# Substitutions in a nanobody directed at an acyl carrier protein

The nanobody covered a largely helical surface of an acyl carrier protein from Verrucomicrobiaceae, where exposed methionines and leucines lay among polar and acidic side chains. All structures and outcomes described here were predicted by computation, and experiments might show different effects.

Target sequence: MAGFPRLRTDQPMPSASTPTPDRIRDLIDGQLIELSAGFGAEDDLFEAGLDSMAIMQLLLLIEENFGVEIPMGEVTRDNFHTTTAITRLVAEKQTA

Starting nanobody: QVKLEESGGGSVQAGGSLRLSCAASGHTFSNVIMGWFRQVPGKEREGVARISIRNGYTWYADSVRDRFTISQDNAKNTVYLQMNSLKLEDTAIYYCTLVYAIDNIIGNFEEVWGQGTQVTVSS

This is the structural model for those sequences.
């Protein structure tokens, strides 16, 4: 359930706002570019066709799905080259 | 050089509606993000709504979700913000923004701001 609020408990449930490489992949695949069926969390997104135009659209999807705004100065190849890297960046902005 | 011109601001009673327009000129853009920020005196600017011109994806701040609608016209150079069920806290200066990629270098974006248009909601 997207958007379900995180409850304060001793054993936190995964929330709809928790970024994972699989969730980031799902935002990209088919909507922005086509990814191979076996595209993994450490595979290079730029080699798969991610470009500045797709990243601009991805920023909107990240804000909608994870509630964070990525500063334009942090849109770099290092931060966006894999779904793992994007996941780390999103998680950092959620706790900032 | 890109220019943004906002219009449609003004005064309205709470519960009323306004429609803001933002026209971009100086360049033709097929892959830009346009949107609106607002600023209440003494507070930081906050994002209101954004739209990807290429594919129509939108984002809204929680405070305006379900009351405001951002849209684009067929020309792709003008966006609108339909503001319904206006509240006193919607009173602010509303700024149009446009973001585009300068070239194919990742992270090389340009952000343009309009001069702002006043929206005043009264009881």
């Amino acid at each position: 359930m997207a958007g379900f609020p995180r409850l304060r408990t001793d054993q936190p449930m995964p929330s709809a706002s928790t970024p994972t490489p699989d969730r980031i992949r799902d935002l990209i695949d088919g909507q922005l570019i086509e990814l191979s069926a076996g595209f993994g969390a450490e595979d290079d997104l730029f080699e798969a066709g991610l470009d500045s135009m797709a990243i601009m659209q991805l920023l909107l999807l990240i804000e909608e799905n994870f509630g964070v705004e990525i500063p334009m100065g942090e849109v770099t190849r290092d931060n966006f080259h894999t779904t793992t890297a994007i996941t780390r960046l999103v998680a950092e902005k959620q706790t900032a | 050089q890109v220019k943004l011109e906002e219009s449609g601001g003004g005064s309205v009673q709470a519960g009323g509606s306004l429609r803001l327009s933002c026209a971009a000129s100086g360049h033709t853009f097929s892959n830009v993000i346009m949107g609106w920020f607002r600023q209440v005196p003494g507070k930081e600017r906050e994002g209101v709504a954004r739209i990807s011109i290429r594919n129509g994806y939108t984002w809204y701040a929680d405070s305006v979700r379900d009351r405001f609608t951002i849209s684009q016209d067929n020309a792709k150079n003008t966006v609108y913000l339909q503001m319904n069920s206006l509240k006193l806290e919607d009173t602010a200066i509303y700024y149009c923004t446009l973001v585009y990629a300068i070239d194919n270098i990742i992270g090389n974006f340009e952000e343009v701001w309009g001069q702002g248009t006043q929206v005043t909601v009264s009881s």

Numbering runs sequentially along each chain, not by an antibody scheme. Substitutions always refer to the binder.

At the start, Asn31 and Ile33 of the binder's first binding loop (CDR1) covered target Met53, Met56 and Leu60. CDR2 engaged the target from Gln57 to Glu64, while Ile106 and Phe109 of CDR3 occupied a patch that included target Phe46, Met72 and Val75.

## Step 1: p.Arg50Tyr and p.Asn104Asp

With p.Arg50Tyr and p.Asn104Asp, the design outperformed the starting nanobody in silico and became the running best. In CDR2, Arg50 had rested on target Leu60 and formed salt bridges with Glu63 and Glu69. In a shifted pose, the tyrosine instead met target Phe4 and Leu7 and hydrogen-bonded to the Pro5 backbone. CDR3 position 104 lost a faint contact with target Ser52. Neither substitution could be credited alone.

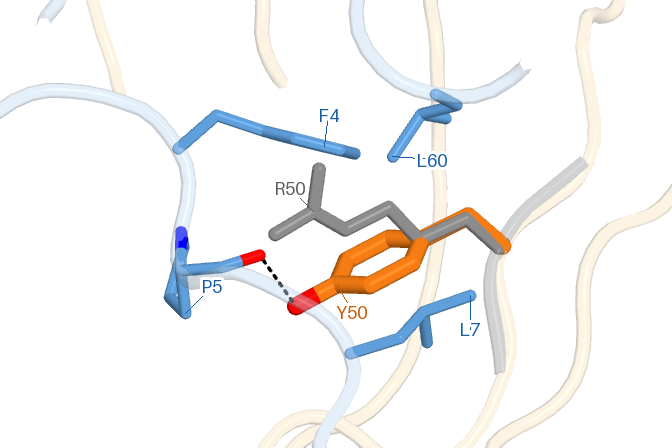
Close-up of p.Arg50Tyr (old side chain gray, new orange) with target Phe4, Pro5, Leu7 and Leu60 (blue), the old binder overlaid on the new pose. Throughout, dashed lines are the polar contacts of just the one model drawn; the text goes by what most predictions agree on, which may be fewer bonds.

## Step 2: p.Glu111Gln

The modelled interface improved with p.Glu111Gln, which was carried forward. The CDR3 glutamate had lain against target Gly3 and Phe4, whereas glutamine only grazed Met72. Removing a negative charge may have suited this acidic target, but the contacts did not explain the gain.

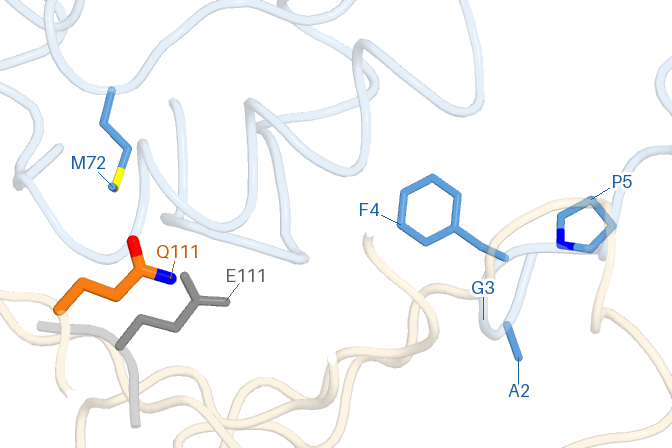
The p.Glu111Gln site with target Gly3, Phe4 and Met72.

## Step 3: p.Asn31Asp

The CDR1 substitution p.Asn31Asp was predicted to be helpful and was retained. Both side chains packed against target Met53, and aspartate also brought a like charge near target Asp51. That would ordinarily be unfavorable, so the benefit had no evident structural cause.

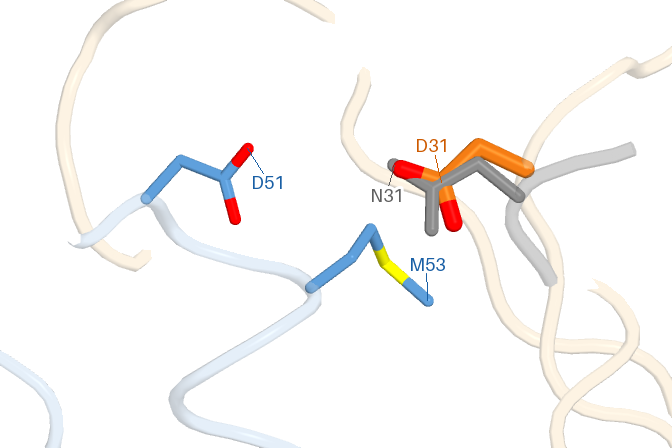
The p.Asn31Asp site with target Asp51 and Met53.

## Step 4: p.Gly107Leu

After p.Gly107Leu, the modelled interaction became much weaker. The backbone of this CDR3 glycine had hydrogen-bonded to target Ser52. Leucine instead pressed against target Phe46, Ile55, Val75, Thr76 and Arg77, the pose moved, and binder Ile106 lost target Phe46, Asp51 and Thr76. The added side chain probably competed with its neighbor for a patch that was already filled.

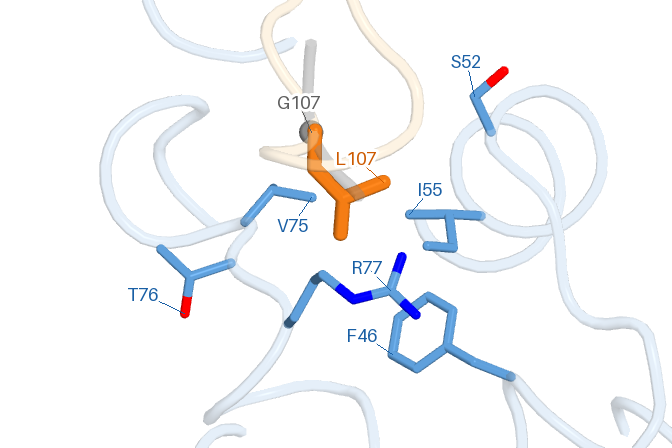
The p.Gly107Leu site with target Phe46, Ser52, Thr76 and Arg77.

## Step 5: p.Tyr50Arg, p.Ile105Asp and p.Gly107Leu

The combination of p.Tyr50Arg, p.Ile105Asp and p.Gly107Leu was far inferior to the running best by the score. Arginine kept the contact that Tyr50 by then made with target Leu60 and added a salt bridge to Glu63. Binder position 105 lost its light touch on target Ser52. In an altered pose, Leu107 again traded the backbone hydrogen bond for target Phe46, Thr76 and Arg77, making it a likely contributor in view of step 4.

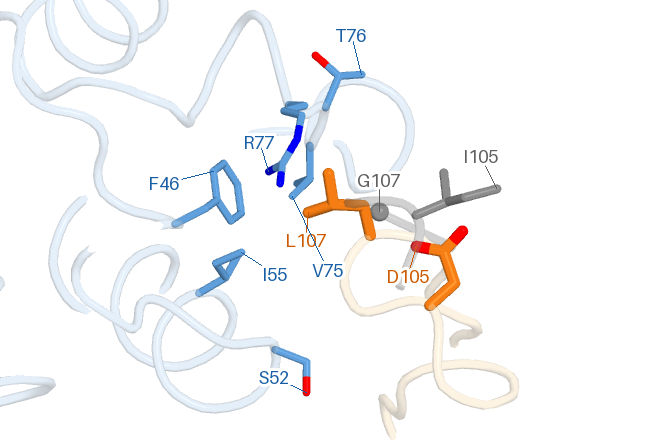
The p.Gly107Leu and p.Ile105Asp sites with target Phe46, Ser52 and Arg77.

## Step 6: p.Thr28Pro, p.Ile33Met and p.Tyr50Arg

Together, p.Thr28Pro, p.Ile33Met and p.Tyr50Arg strengthened the modelled interaction and gave a new running best. Ile33 had covered target Met53 and Met56; the longer, flexible methionine lay along Met56, Gln57 and Leu60. Binder position 50 stayed on target Leu60, position 28 had no stable contact before or after, and binder Val99 gained target Met72. Methionine may have fitted the helix better, although its effect was not isolated.

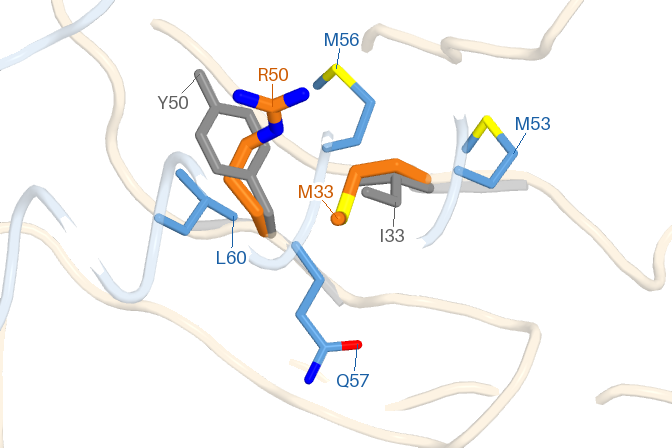
The p.Ile33Met and p.Tyr50Arg sites with target Met53, Met56, Gln57 and Leu60.

## Step 7: p.Arg54Lys

In CDR2, p.Arg54Lys was predicted to be very harmful. Arginine had formed a salt bridge with target Asp51, but lysine merely brushed Gln57. Binder Tyr57 and Trp59 also lost some packing. Positive charge alone appeared insufficient, perhaps because the bridge needed the reach and multiple hydrogen-bond donors of arginine.

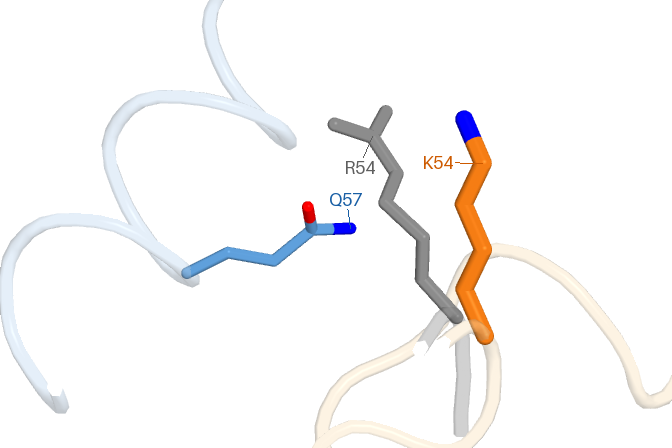
The p.Arg54Lys site with target Gln57, the old binder overlaid on the new pose.

## Step 8: p.Arg50Gly, p.Arg54Ala and p.Ile106Pro

A variant bearing p.Arg50Gly, p.Arg54Ala and p.Ile106Pro greatly underperformed the running best in silico. It removed the side chains that had covered target Leu60, paired with Asp51 and filled the patch around Phe46. The variant could not be placed reliably on the target, so its new contacts were unknown.

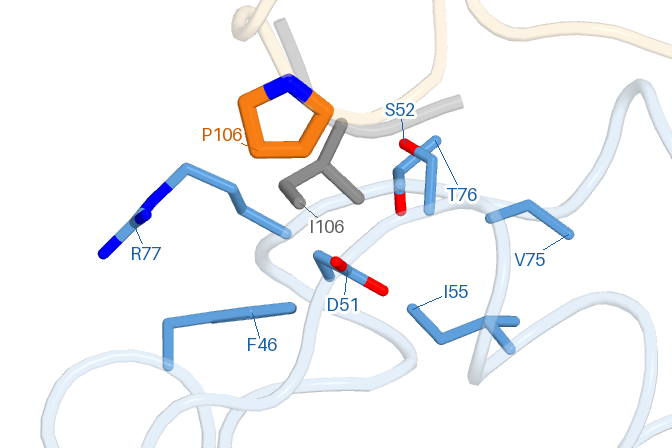
The p.Ile106Pro site with target Phe46, Asp51 and Arg77, the variant overlaid on the earlier design's pose.

## Step 9: p.Asn55Thr, p.Tyr57Trp and p.Phe109Tyr

The modelled interface deteriorated sharply with p.Asn55Thr, p.Tyr57Trp and p.Phe109Tyr. In CDR2, threonine lacked the hydrogen bond to target Gln57, and tryptophan kept the tyrosine's packing without its hydrogen bond to target Glu64. In CDR3, Tyr109 bonded to the backbone of target Ser52 but left Val75, and the pose shifted. The lost polar contacts may have outweighed the new one, though the three effects could not be separated.

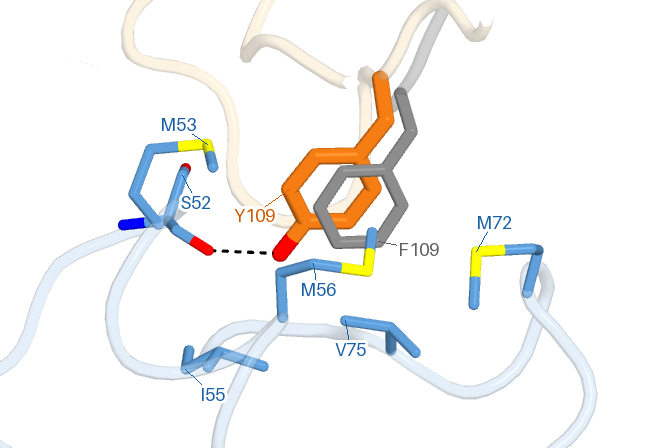
The p.Phe109Tyr site with target Ser52, Met56, Met72 and Val75, the old binder overlaid on the new pose.

## Step 10: p.Ile106Pro

On its own, p.Ile106Pro weakened the modelled interaction considerably. Proline kept target Phe46 and Asp51 but no longer reached Thr76 or Arg77. As the binder moved, its Arg50 gained a salt bridge to target Glu63, while its Arg54 lost the one to Asp51. The compact ring probably covered too little of the patch and constrained the CDR3 backbone.

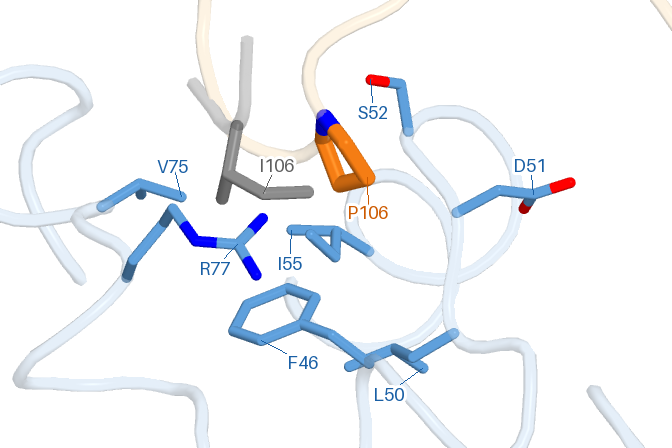
The p.Ile106Pro site with target Phe46, Asp51 and Arg77.

## Step 11: p.Thr58Tyr and p.Trp59Ala

By the score, the CDR2 pair p.Thr58Tyr and p.Trp59Ala was markedly inferior. Tryptophan had spanned target Leu60, Glu63 and Glu64, whereas alanine only skimmed Leu7 and Leu60. Tyr58 lost the threonine's marginal contact with target Glu64, the pose changed, and binder Tyr57 lost its hydrogen bond to that glutamate. Removal of the broad indole ring was a plausible cause, but it was not tested alone.

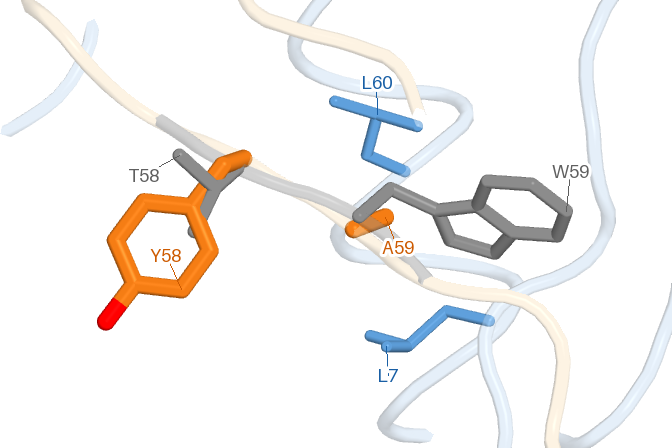
The p.Trp59Ala and p.Thr58Tyr sites with target Leu7 and Leu60, the old binder overlaid on the new pose.

## Step 12: p.Ser52Leu

The p.Ser52Leu variant underperformed in silico. This CDR2 serine had hardly reached target Gln57, while leucine lay against Met56, Gln57 and Leu60, the same residues that binder Met33 had covered. Met33 lost the first two, and binder Arg54 lost its salt bridge. Despite new contacts with target Glu63 and Glu69, the extra bulk seemed to displace more useful interactions.

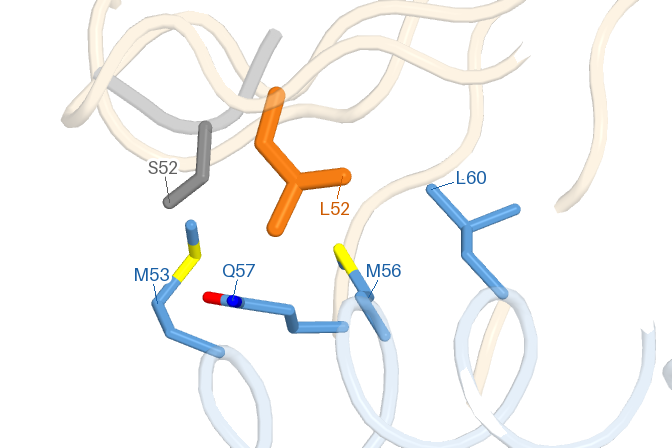
The p.Ser52Leu site with target Met53, Met56, Gln57 and Leu60.

## Step 13: p.Tyr100Ile and p.Phe109Trp

Introducing p.Tyr100Ile and p.Phe109Trp into CDR3 was predicted to do substantial harm. Position 100 remained at the fringe of target Met53. Compared with phenylalanine, tryptophan gave up target Met53 and Val75, reached Phe4 and Leu59, and hydrogen-bonded to Ser52. The pose shifted, and binder Tyr57 and Trp59 lost interactions with target Glu64. The larger ring may have pushed CDR2 out of register, although position 100 could also have contributed.

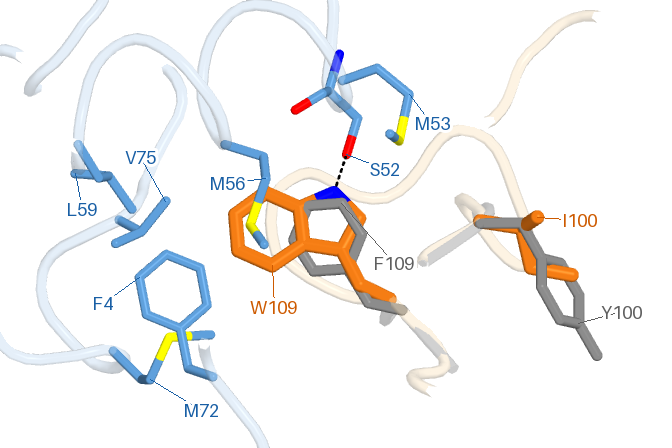
The p.Phe109Trp and p.Tyr100Ile sites with target Ser52, Met53, Met56 and Met72, the old binder overlaid on the new pose.

## Step 14: p.Asn55Ser and p.Tyr100Trp

With p.Asn55Ser and p.Tyr100Trp, the modelled interaction was far weaker. Serine preserved the hydrogen bond to target Gln57, and tryptophan lost only a glancing contact with target Met53. Target Glu64 exchanged its hydrogen bond with binder Tyr57 for a salt bridge with framework Arg65. These modest changes did not account for so large a decline.

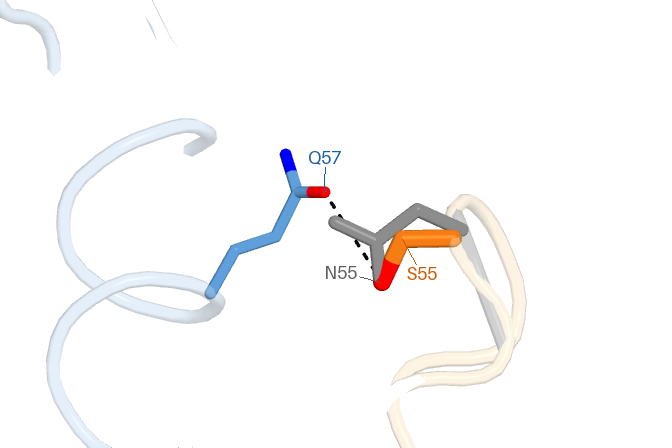
The p.Asn55Ser site with target Gln57, the old binder overlaid on the new pose.

## Step 15: p.Arg54Val, p.Ile106Glu and p.Gly107Leu

Combining p.Arg54Val, p.Ile106Glu and p.Gly107Leu caused the modelled interface to deteriorate severely. Valine touched target Met53 in place of the salt bridge to Asp51, and Glu106 found no lasting partner. In the shifted pose, Leu107 took over target Phe46, Thr76 and Arg77 without the glycine's hydrogen bond. Glutamate was probably ill suited to a partly nonpolar patch beside target Asp51, but its share of the decline was unresolved.

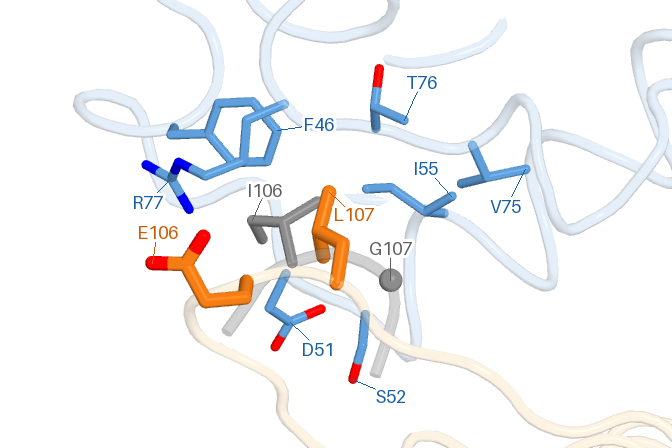
The p.Gly107Leu and p.Ile106Glu sites with target Phe46, Asp51, Ser52 and Arg77.

## Step 16: p.Val99Ser

The CDR3 substitution p.Val99Ser was inferior to the running best by the score. Valine had contacted target Met56 and Met72, and serine kept only Met56. Elsewhere, binder Trp59 lost target Glu64, and binder Asn55 gained a hydrogen bond to the target Gln31 backbone. A small hydroxyl side chain was presumably a poorer match for two nonpolar methionines.

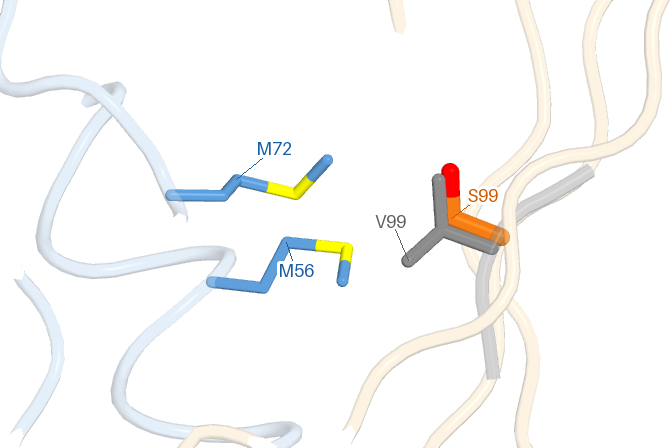
The p.Val99Ser site with target Met56 and Met72.

## Step 17: p.Asn55Asp

In silico, p.Asn55Asp underperformed by a wide margin. Aspartate stayed against target Gln57 but lost the hydrogen bond, and binder Asp31, Trp59 and Gln111 each lost a packing contact. Unlike asparagine, a carboxylate cannot donate a hydrogen bond, which may have mattered here. That bond was no guarantee, however, since the step 14 variant had kept it.

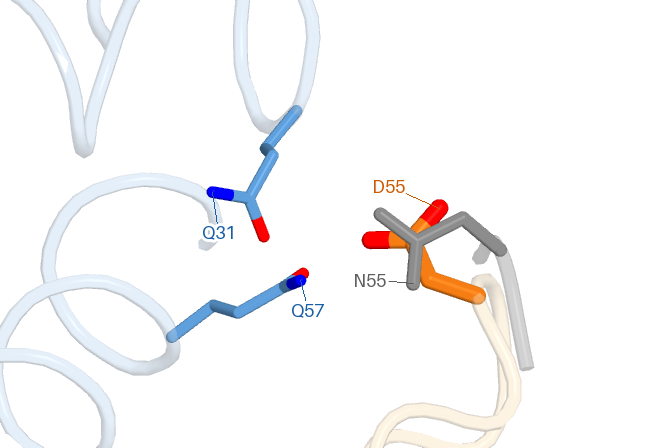
The p.Asn55Asp site with target Gln31 and Gln57.

## Step 18: p.Ile105Thr

The substitution p.Ile105Thr was predicted to be harmless but offered no advantage, so the running best was unchanged. Both side chains only grazed target Ser52, suggesting that this CDR3 position had little need of hydrophobic bulk.

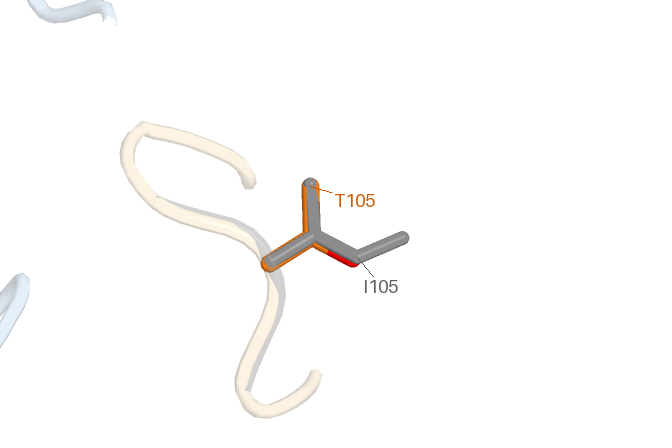
The p.Ile105Thr site, with no target residue near enough to be drawn.

## Step 19: p.Asn108Ser

The modelled interaction grew weaker with p.Asn108Ser. A slight contact with target Ser52 disappeared, and binder Val99 and Gln111 both came away from target Met72. Asparagine may have acted indirectly, by supporting the shape of CDR3.

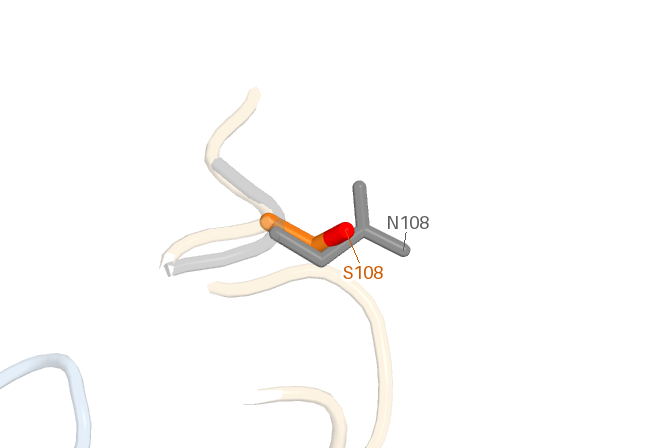
The p.Asn108Ser site, with no target residue within drawing distance.

## The final design and the preferences of the target

The best design overall came from step 6 and was far superior to the start by the score, with a confidently predicted interface. It carried p.Thr28Pro, p.Asn31Asp, p.Ile33Met, p.Asn104Asp and p.Glu111Gln; position 50 had returned to arginine.

Final nanobody: QVKLEESGGGSVQAGGSLRLSCAASGHPFSDVMMGWFRQVPGKEREGVARISIRNGYTWYADSVRDRFTISQDNAKNTVYLQMNSLKLEDTAIYYCTLVYAIDDIIGNFEQVWGQGTQVTVSS

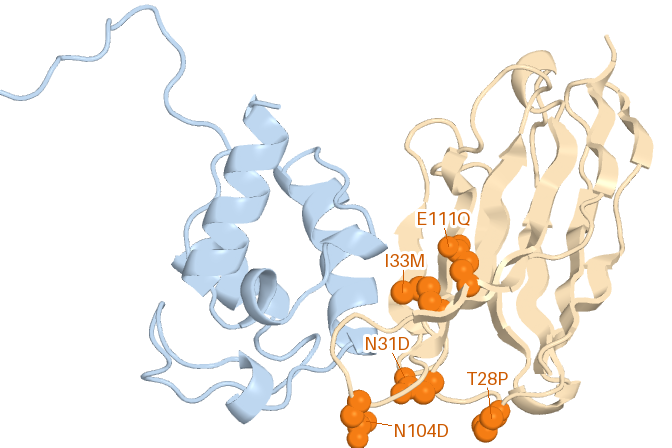
The whole final complex, with the target pale blue, the binder pale orange and side chains that differ from the start as orange spheres.

The predictions favored nonpolar side chains of fitting size over the target's hydrophobic surface: binder Met33 along target Met56 and Leu60, binder Val99 and Phe109 on target Met56 and Met72, and binder Ile106 beside target Phe46. They also favored specific polar links, from binder Arg54 to target Asp51, binder Asn55 to target Gln57, and the binder Gly107 backbone to target Ser52. The binder's aromatic Tyr57 and Trp59 covered target Leu60 and Glu64, although these two, like positions 33 and 109, were changed only in combination. Aspartate at binder position 31 and glutamine at 111 were preferred for unclear reasons, and position 105 tolerated threonine.

The predictions disfavored bulk at binder positions 52 and 107, where new contacts displaced those of a neighbor, as well as proline at 106 and serine at 99 or 108. Even conservative replacements, lysine at 54 and aspartate at 55, carried large predicted costs.